The target is YaaL, a protein from Clostridia, and the sequence shown may be just one domain of it. The site spans helical surfaces and a loop near the C-terminal end.

Target sequence: MRKEAIARLLAEISSFLMEEEEGTIKPAEFSLSDEVEKAHRELISAERYFQSVTDPELVDHAIYTMEAARRKYNYLLKKAREQGITHQNS

Starting antibody Fv: VH: QVQLVESGGGLIQPGGSLRLSCAASGFNDNRYSGSWVRQAPGKGLEWVSVIYQTGTIYYADSVKGRFTISRDNSKNTLYLQMNSLRAEDTAVYYCAREGDSDSPAEYWGQGTLVTVSS VL: QSALTQPPSASGSPGQSVTISCTGTSSDIVFYGLVSWYQQHPGKAPKLMIYEVSKRASGVPDRFSGSKSGNTASLTVSGLQAEDEADYYCSSFDYRNSRDVFGGGTKLTVL

Co-folded model of the target and the binder:
Amino acid sequence: MRKEAIARLLAEISSFLMEEEEGTIKPAEFSLSDEVEKAHRELISAERYFQSVTDPELVDHAIYTMEAARRKYNYLLKKAREQGITHQNS
Amino acid sequence: QVQLVESGGGLIQPGGSLRLSCAASGFNDNRYSGSWVRQAPGKGLEWVSVIYQTGTIYYADSVKGRFTISRDNSKNTLYLQMNSLRAEDTAVYYCAREGDSDSPAEYWGQGTLVTVSS
Amino acid sequence: QSALTQPPSASGSPGQSVTISCTGTSSDIVFYGLVSWYQQHPGKAPKLMIYEVSKRASGVPDRFSGSKSGNTASLTVSGLQAEDEADYYCSSFDYRNSRDVFGGGTKLTVL
């Protein structure tokens, strides 16, 4: 697996995920239900990327991308449960 | 170590009321959700009600409007007020709480039996 | 009826492995969800065994393991012992319907 291809893939995914966390100064705009839905879509996109990968050197990168997205989604889902936040009552 | 002790179960006629209590020891943080889970004789487990960390509340459809969950953090006690009891409410009632591992229902009491019968 | 479906029974001989399945009616409950497993001996309260699909609760021996594949979670008990004879329940938070749910339970018999 090439270091440069891995680094580019991880940087793209990190930037995508980090922008969801926002370096914004307005945490009050953060809605937990919105973040759960966003993370769900990001996970679906990462799964599609993995399913579409044809370059063997990118397979590991695609797996790590899915893992990162899944961990973010799992974390947000746990927080939603802890707070009683659901799809219906954001 | 957290211990949970339920009380308030007993025999009651249909239409009656009972109040269950769950006293916790070793647990002073209201960040954790509190739950009531019941099990009818010979049947499986059912989530009856949950009070989440934020105070948001869930009720099973079968008990909405009849049961009320509440929590008194100063007494470290979870309550279930059960009104308009029916024969199908007959069960062992457990309280449960999350643990430090963020797992749902890590700690359980031993249960209190509620029997609704003429 | 239940959003989580389990076989009503499972069995194995001492020393064998047995796997109990838990299938969700939607992908949000198992495939994208976090499944927990509880053990219950007769007359006793349930005990948390596995949470977040595969994490063992404190004090649970490593012969208990959890996994998932697609929309089915699995509890595997290896090196089966007599004290493993119990009822086993899966559970998950159903985010879309604002509720926690249990599976119907599986009675594990050690032959």
């Amino acid at each position: 697996m090439r270091k440069e291809a891995i680094a580019r893939l991880l940087a793209e995914i990190s930037s995508f995920l980090m922008e969801e966390e926002e370096g914004t100064i307005k945490p009050a705009e953060f809605s937990l239900s919105d973040e759960v839905e966003k993370a769900h879509r990001e996970l679906i996109s990462a799964e599609r990327y993995f399913q579409s990968v044809t370059d063997p050197e990118l397979v590991d990168h695609a797996i790590y991308t899915m893992e990162a997205a899944r961990r973010k989604y799992n974390y947000l889902l746990k927080k939603a449960r802890e707070q009683g936040i659901t799809h219906q009552n954001s | 170590q957290v211990q949970l002790v339920e009380s308030g179960g007993g025999l009651i006629q249909p239409g009656g009321s009972l109040r269950l209590s769950c006293a916790a020891s070793g647990f002073n943080d209201n960040r954790y959700s509190g739950s009531w889970v019941r099990q009818a004789p010979g049947k499986g487990l059912e989530w009856v009600s949950v009070i989440y960390q934020t105070g948001t509340i869930y009720y099973a459809d079968s008990v909405k409007g009849r049961f009320t969950i509440s929590r008194d953090n100063s007494k470290n006690t979870l309550y279930l007020q059960m009104n308009s009891l029916r024969a199908e409410d007959t069960a062992v009632y457990y309280c449960a709480r999350e643990g430090d591992s963020d797992s749902p229902a890590e700690y359980w009491g031993q249960g209190t039996l509620v029997t609704v019968s003429s | 009826q239940s959003a989580l479906t389990q076989p009503p029974s499972a069995s194995g001989s001492p020393g064998q492995s047995v796997t109990i399945s838990c299938t969700g009616t939607s992908s949000d409950i198992v495939f994208y969800g976090l499944v927990s497993w509880y053990q219950q001996h007769p007359g006793k309260a349930p005990k948390l065994m596995i949470y977040e699909v595969s994490k063992r609760a404190s004090g649970v021996p490593d012969r208990f393991s959890g996994s998932k594949s697609g929309n089915t979670a699995s509890l595997t008990v290896s090196g089966l012992q007599a004290e493993d004879e119990a009822d086993y329940y899966c559970s998950s938070f159903d985010y879309r319907n604002s509720r926690d749910v249990f599976g119907g339970g599986t009675k594990l018999t050690v032959l």

Heavy-chain residues carry the prefix H:, light-chain residues L:, and target residues none, with numbering sequential along each chain. All structures and binding changes here come from computation, not measurement. Each candidate is built on and compared with the baseline, the best design so far.

What do H:p.Thr56Asn and H:p.Asp102Gly do together? In CDR-H2, H:Thr56 rests against Gly84, while in CDR-H3, H:Asp102 sits near the similarly charged Glu82. Computed binding goes up, and both replacements enter the baseline. H:Asn56 hydrogen-bonds to the backbone of Gln83 and Gly84, and H:Gly102 makes no lasting contact. The new bonds, relief from repulsion, or both could be responsible.

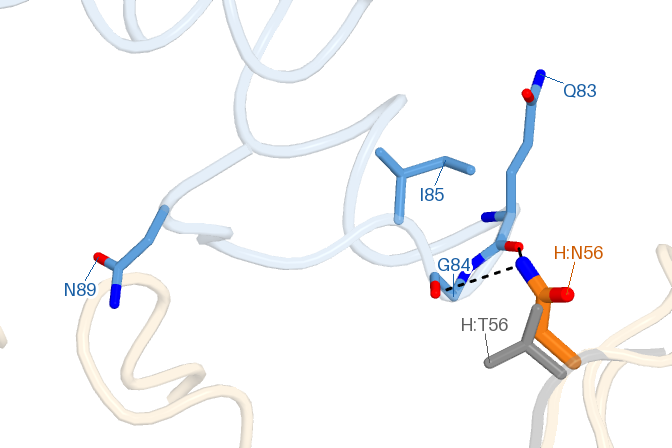
H:p.Thr56Asn beside target Gln83 and Gly84, with the old side chain gray, the new one orange and target residues blue. Only one of the repeated predictions is pictured each time, with dashes for its possible hydrogen bonds; the text counts only contacts that most of the models share.

How does the combination of H:p.Thr54Ser, H:p.Glu98Asp and L:p.Tyr95Phe fare? H:Thr54 bonds to the Gln83 backbone, and H:Glu98 pairs with Arg81 but lies near Glu82. L:Tyr95, in CDR-L3, bonds to the Ser33 backbone and lies against Val36, Leu77, Ala80, Thr86 and His87. The calculation favors this candidate, so all three are kept. H:Ser54 retains its bond, H:Asp98 holds Arg81 without approaching Glu82, and L:Phe95 adds contacts with Glu37 and Ile85 and backbone bonds to Thr86 and His87. A shorter acid and a less polar ring both plausibly help, but their shares cannot be separated.

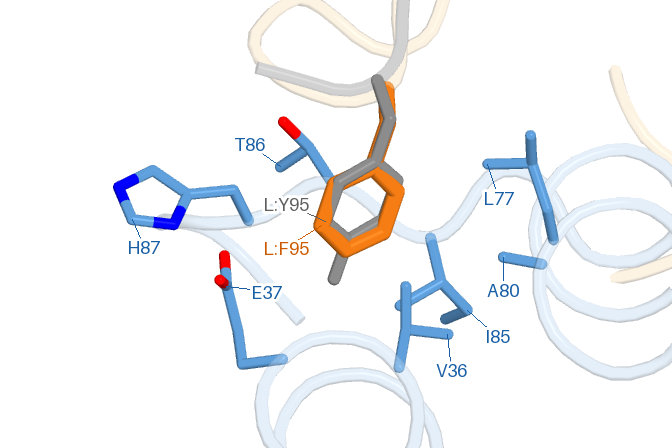
L:p.Tyr95Phe among target Val36, Leu77, Ala80, Ile85 and His87.

What follows from H:p.Ser54Tyr, L:p.Gly33Leu and L:p.Asn97Asp? H:Ser54 bonds to the Gln83 backbone, while L:Gly33 only grazes Leu77 and L:Asn97 brushes Thr86. The modelled interaction gets weaker, and the baseline stands. H:Tyr54 loses the bond, and L:Asp97 stays peripheral. L:Leu33 reaches Tyr73 and Asn74, but its CDR-L1 neighbors L:Phe31 and L:Tyr32 lose contact with Glu47 and Ile44, respectively. Added bulk may displace that loop, though no single replacement can be blamed.

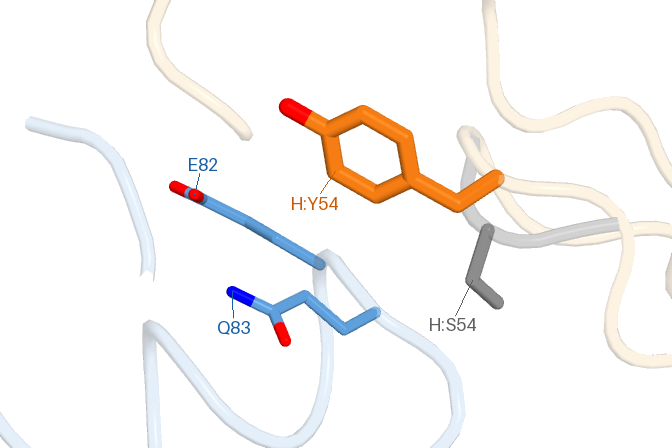
H:p.Ser54Tyr beside target Glu82 and Gln83.

What happens with H:p.Tyr52Gly? This CDR-H2 tyrosine leans on Arg81, Gln83 and Gly84. The candidate is more likely to bind, by the model, and becomes the baseline. The glycine hardly meets the target, and hydrogen bonds to Gly84 and Thr86 disappear elsewhere, but H:Gln53 now lies against Glu82 and bonds to Gln83. Removing the ring may let CDR-H2 settle better against the helix end.

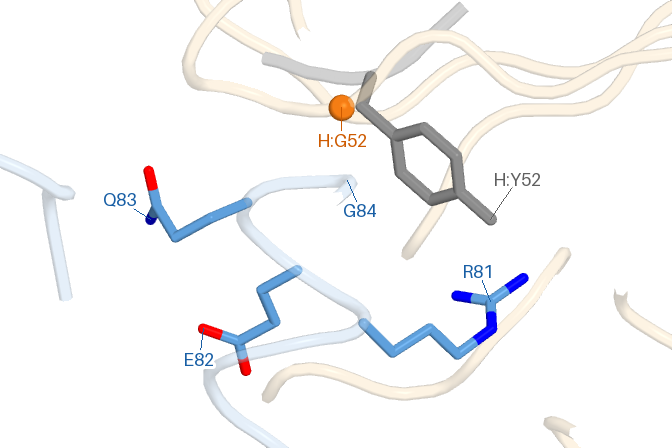
H:p.Tyr52Gly with target Arg81, Glu82, Gln83 and Gly84.

Does H:p.Ser101Gln make a difference? H:Ser101, in CDR-H3, just skims Lys78. Computed binding stays about level, and the serine remains. The glutamine bonds to Lys78 through its own backbone, which serine can also do, so the longer side chain seems to add little.

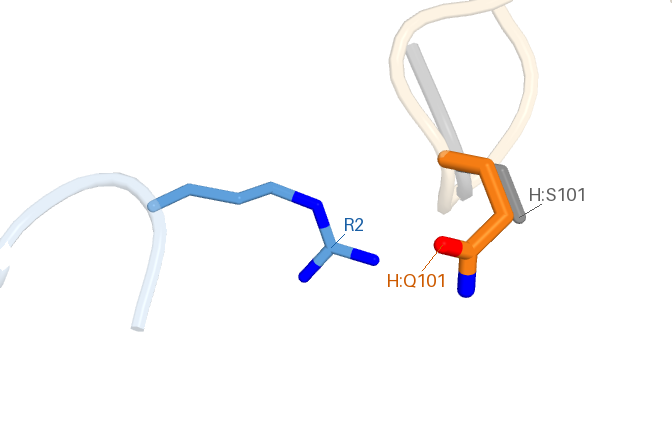
H:p.Ser101Gln with target Arg2.

What about L:p.Gly33His alone? The CDR-L1 glycine has only a glancing contact with Leu77. The calculation strongly disfavors the replacement, and it is dropped. No reliable bound arrangement emerges. The loop may need glycine's small size or backbone freedom, which would also fit the earlier candidate carrying leucine here.

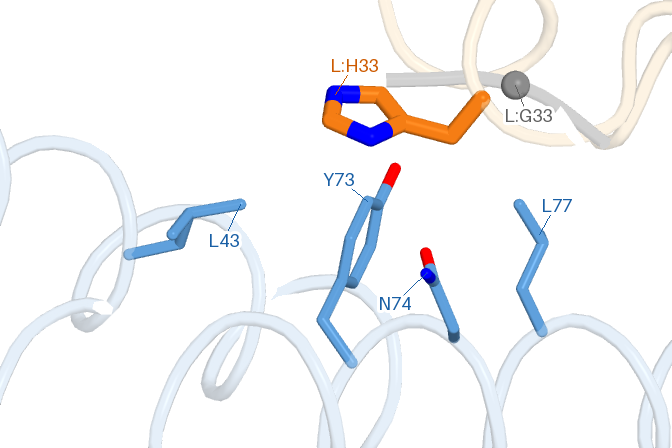
L:p.Gly33His near target Leu43, Tyr73, Asn74 and Leu77.

How does L:p.Asp28Tyr compare? L:Asp28, also in CDR-L1, sits at the fringe of His40. Computed binding drops sharply, so the aspartate stays. The model cannot place this candidate with confidence, and so light a contact does not explain the loss. Perhaps the aspartate helps shape its loop.

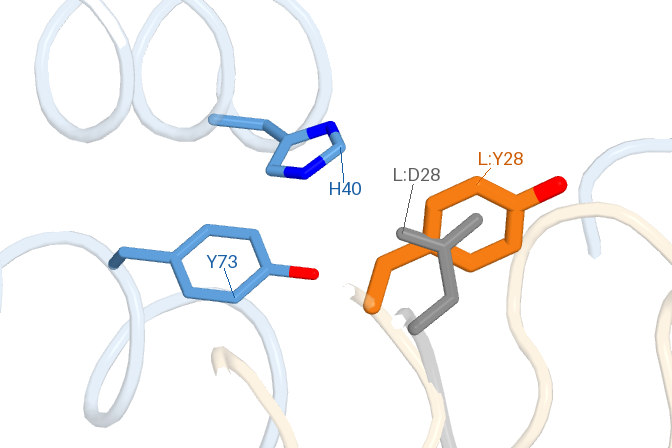
L:p.Asp28Tyr near target His40 and Tyr73.

What comes of H:p.Pro104Asp? This CDR-H3 proline makes scant contact with Arg81. The modelled interaction gets much weaker, and the candidate is set aside. H:Asp104 forms a salt bridge with Arg81, but H:Asp98 loses its own. The new acid seems to compete for an arginine that already has partners, and the loop may also miss proline's rigidity.

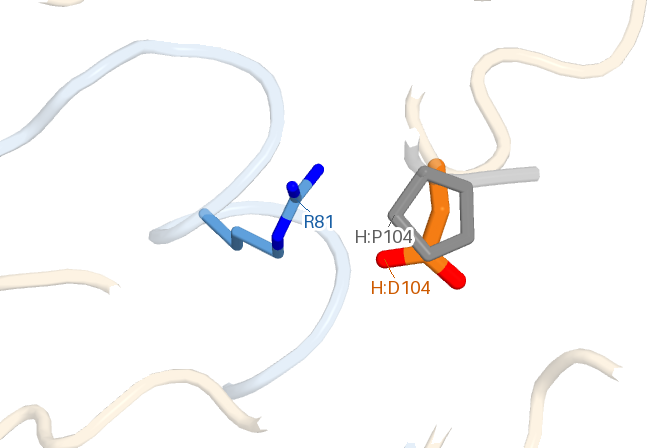
H:p.Pro104Asp beside target Arg81.

And L:p.Asp100Asn? L:Asp100, in CDR-L3, forms a salt bridge with Arg81. By the model, this candidate is far less likely to bind, and the baseline holds. Its position on the target becomes uncertain. Asparagine has nearly the same shape but no charge, which suggests that the charge is what matters here.

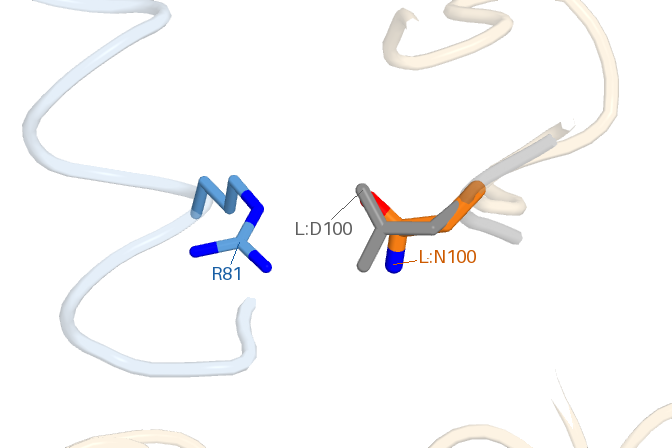
L:p.Asp100Asn laid onto the baseline's pose beside target Arg81.

Where does L:p.Ser98Thr lead? L:Ser98, in CDR-L3, touches Thr86 and hydrogen-bonds to it and to Gln88. Computed binding goes down, and the replacement is not kept. Threonine still touches Thr86 but makes neither bond. Its branched side chain may be awkward in this part of the loop.

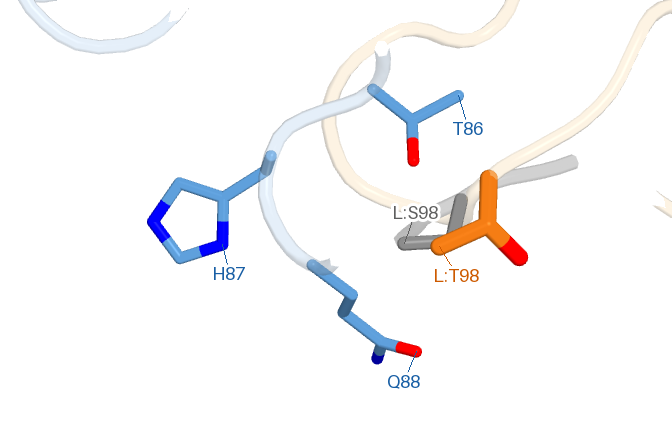
L:p.Ser98Thr beside target Thr86, His87 and Gln88.

What is the effect of L:p.Phe95Ser? The ring sits among Val36, Leu77, Ala80 and Ile85 and also meets Ser33, Glu37, Thr86 and His87. The modelled interaction weakens greatly, so phenylalanine stays. No dependable complex is predicted, probably because a small polar side chain leaves this largely hydrophobic pocket empty.

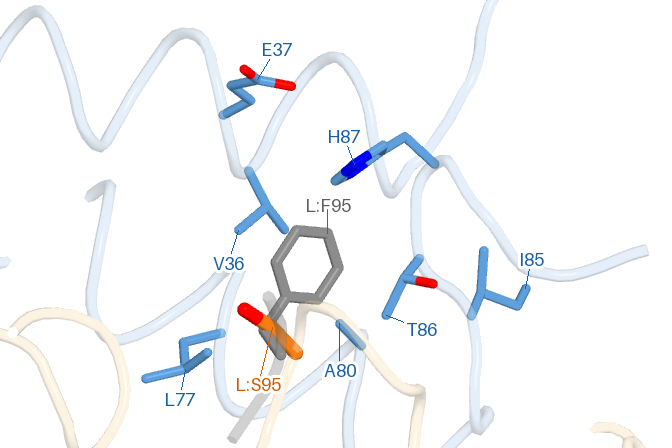
L:p.Phe95Ser among target Val36, Leu77, Ala80, Ile85 and His87.

How does L:p.Ser98Gly turn out? Again the serine being replaced bonds to Thr86 and Gln88. This candidate is favored by the calculation and takes over as the baseline. Glycine only brushes those residues, but hydrogen bonds appear elsewhere, from H:Ser54 to Gln83 and from the backbones of L:Phe31 and L:Tyr32 to Arg70 and Asn74. Since threonine and glycine both give up the serine's bonds, room or flexibility probably matters more here than those bonds do.

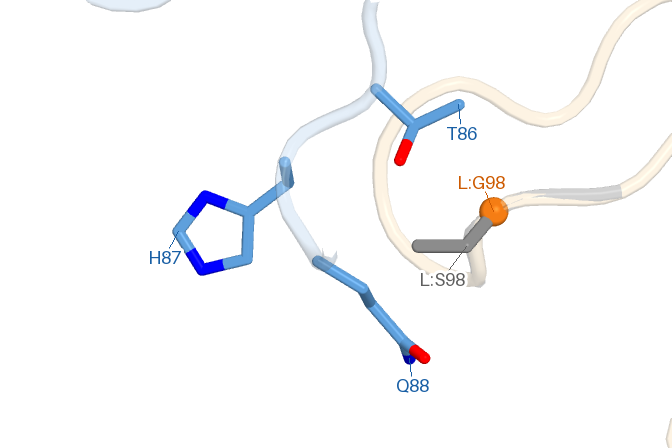
L:p.Ser98Gly beside target Thr86, His87 and Gln88.

What does L:p.Phe95Glu do? The ring still fills the space lined by Val36, Leu77, Ala80 and Ile85. Computed binding falls steeply, leaving the baseline unchanged. The model finds no convincing placement. Glutamate would bury a charge among nonpolar groups near Glu37 and, like serine, it lacks the ring's broad surface.

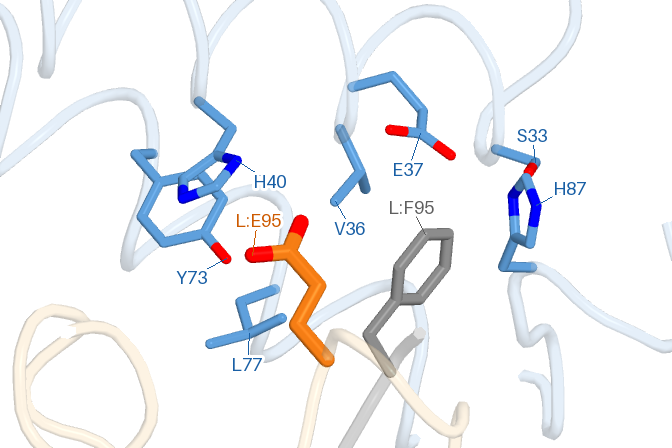
L:p.Phe95Glu laid onto the baseline's pose near target Val36, Glu37, Leu77 and His87.

What results from H:p.Gly102Phe? This CDR-H3 glycine lies at the edge of Lys78. The candidate is heavily disfavored by the calculation and is discarded. With no trustworthy complex to inspect, the cause is uncertain, but a large ring may crowd the charged helix surface or distort the loop.

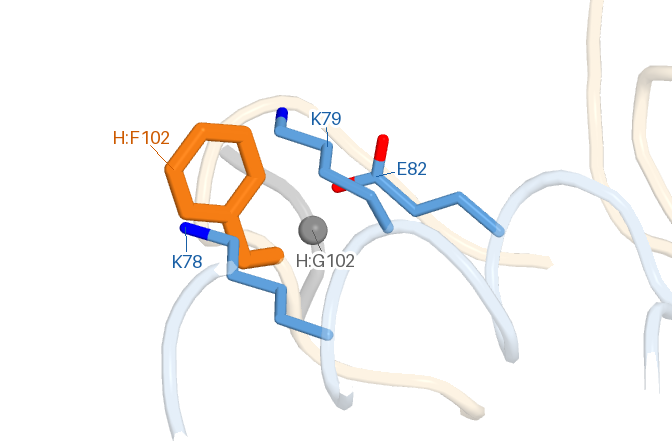
H:p.Gly102Phe laid onto the baseline's pose near target Lys78, Lys79 and Glu82.

How do H:p.Asp98Glu, H:p.Pro104Lys and L:p.Gly33Ile act together? H:Asp98 pairs with Arg81, H:Pro104 grazes that arginine, and L:Gly33 lightly meets Asn74 and Leu77. The model makes this candidate much less likely to bind, and none of the three is kept. Its bound geometry is unresolved. Lysine could repel Arg81, isoleucine could crowd CDR-L1, and glutamate could again approach Glu82, but these effects cannot be told apart.

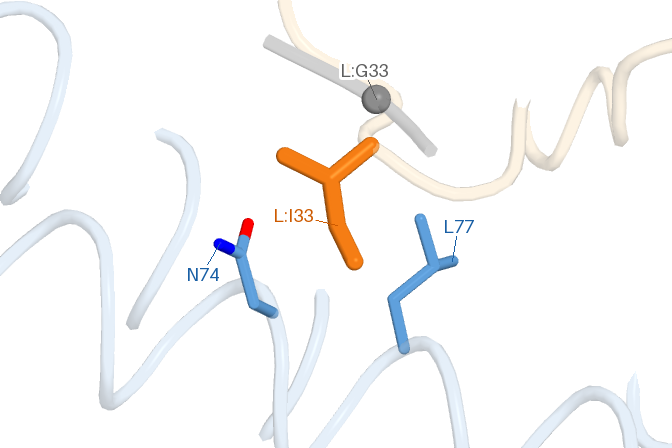
L:p.Gly33Ile near target Asn74 and Leu77.

What does H:p.Tyr58His bring? H:Tyr58, in CDR-H2, lies against Gly84 and Thr86. Computed binding goes down a long way, and the tyrosine is retained. Histidine bonds to the Gly84 backbone but no longer reaches Thr86. Despite some added light-chain packing, hydrogen bonds to Gln83, Asn89 and His40 vanish, so the smaller ring may shift the whole fit.

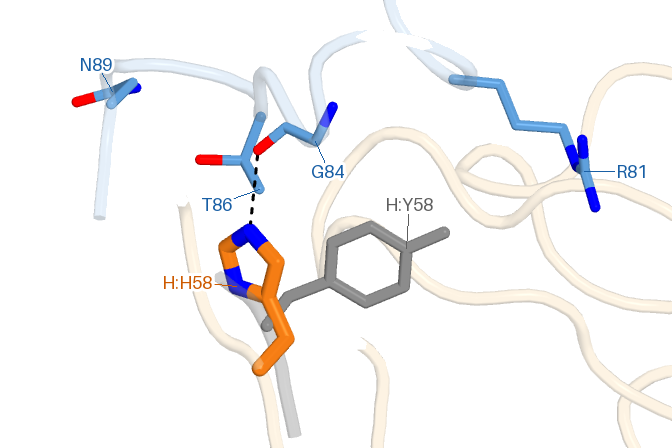
H:p.Tyr58His near target Arg81, Gly84, Thr86 and Asn89.

The best design overall is the baseline reached with L:p.Ser98Gly, which also carries H:p.Tyr52Gly, H:p.Thr54Ser, H:p.Thr56Asn, H:p.Glu98Asp, H:p.Asp102Gly and L:p.Tyr95Phe. Its interface is confidently modelled, and its predicted binding is far better than the start's.

Final sequence: VH: QVQLVESGGGLIQPGGSLRLSCAASGFNDNRYSGSWVRQAPGKGLEWVSVIGQSGNIYYADSVKGRFTISRDNSKNTLYLQMNSLRAEDTAVYYCARDGDSGSPAEYWGQGTLVTVSS VL: QSALTQPPSASGSPGQSVTISCTGTSSDIVFYGLVSWYQQHPGKAPKLMIYEVSKRASGVPDRFSGSKSGNTASLTVSGLQAEDEADYYCSSFDFRNGRDVFGGGTKLTVL

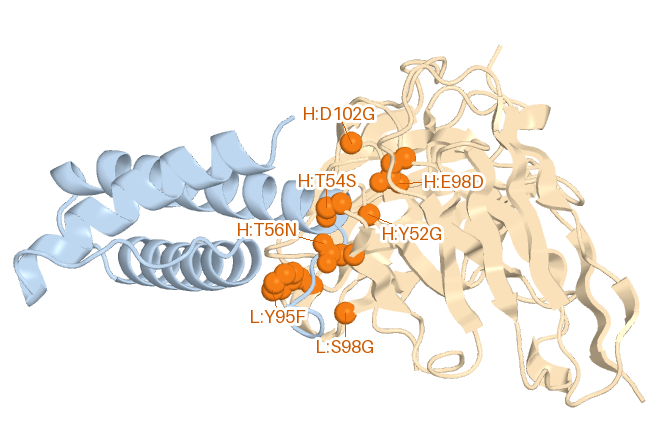
The whole final complex, with the target pale blue, the binder pale orange and side chains that differ from the start as orange spheres.

The predictions favor an aromatic ring at L:95 for the pocket formed by Val36, Leu77, Ala80 and Ile85, and acids at L:100 and H:98 for Arg81. Along Glu82 to Thr86, the favored design uses polar side chains at H:53, H:54 and H:56 and tyrosine at H:58. L:Tyr32 against His40, Leu43, Glu47 and Tyr73, L:Phe93 against Leu77 and Arg81, and L:Glu52 paired with Lys78 also carry the modelled interface, though none is varied here.

The calculations also favor leaving room, with glycine at H:52, H:102, L:33 and L:98, and keeping L:Asp28 and H:Pro104. They argue against bulk at those glycine positions, a small polar or charged residue in the hydrophobic pocket, neutralizing L:Asp100, and crowding Arg81 with another acid.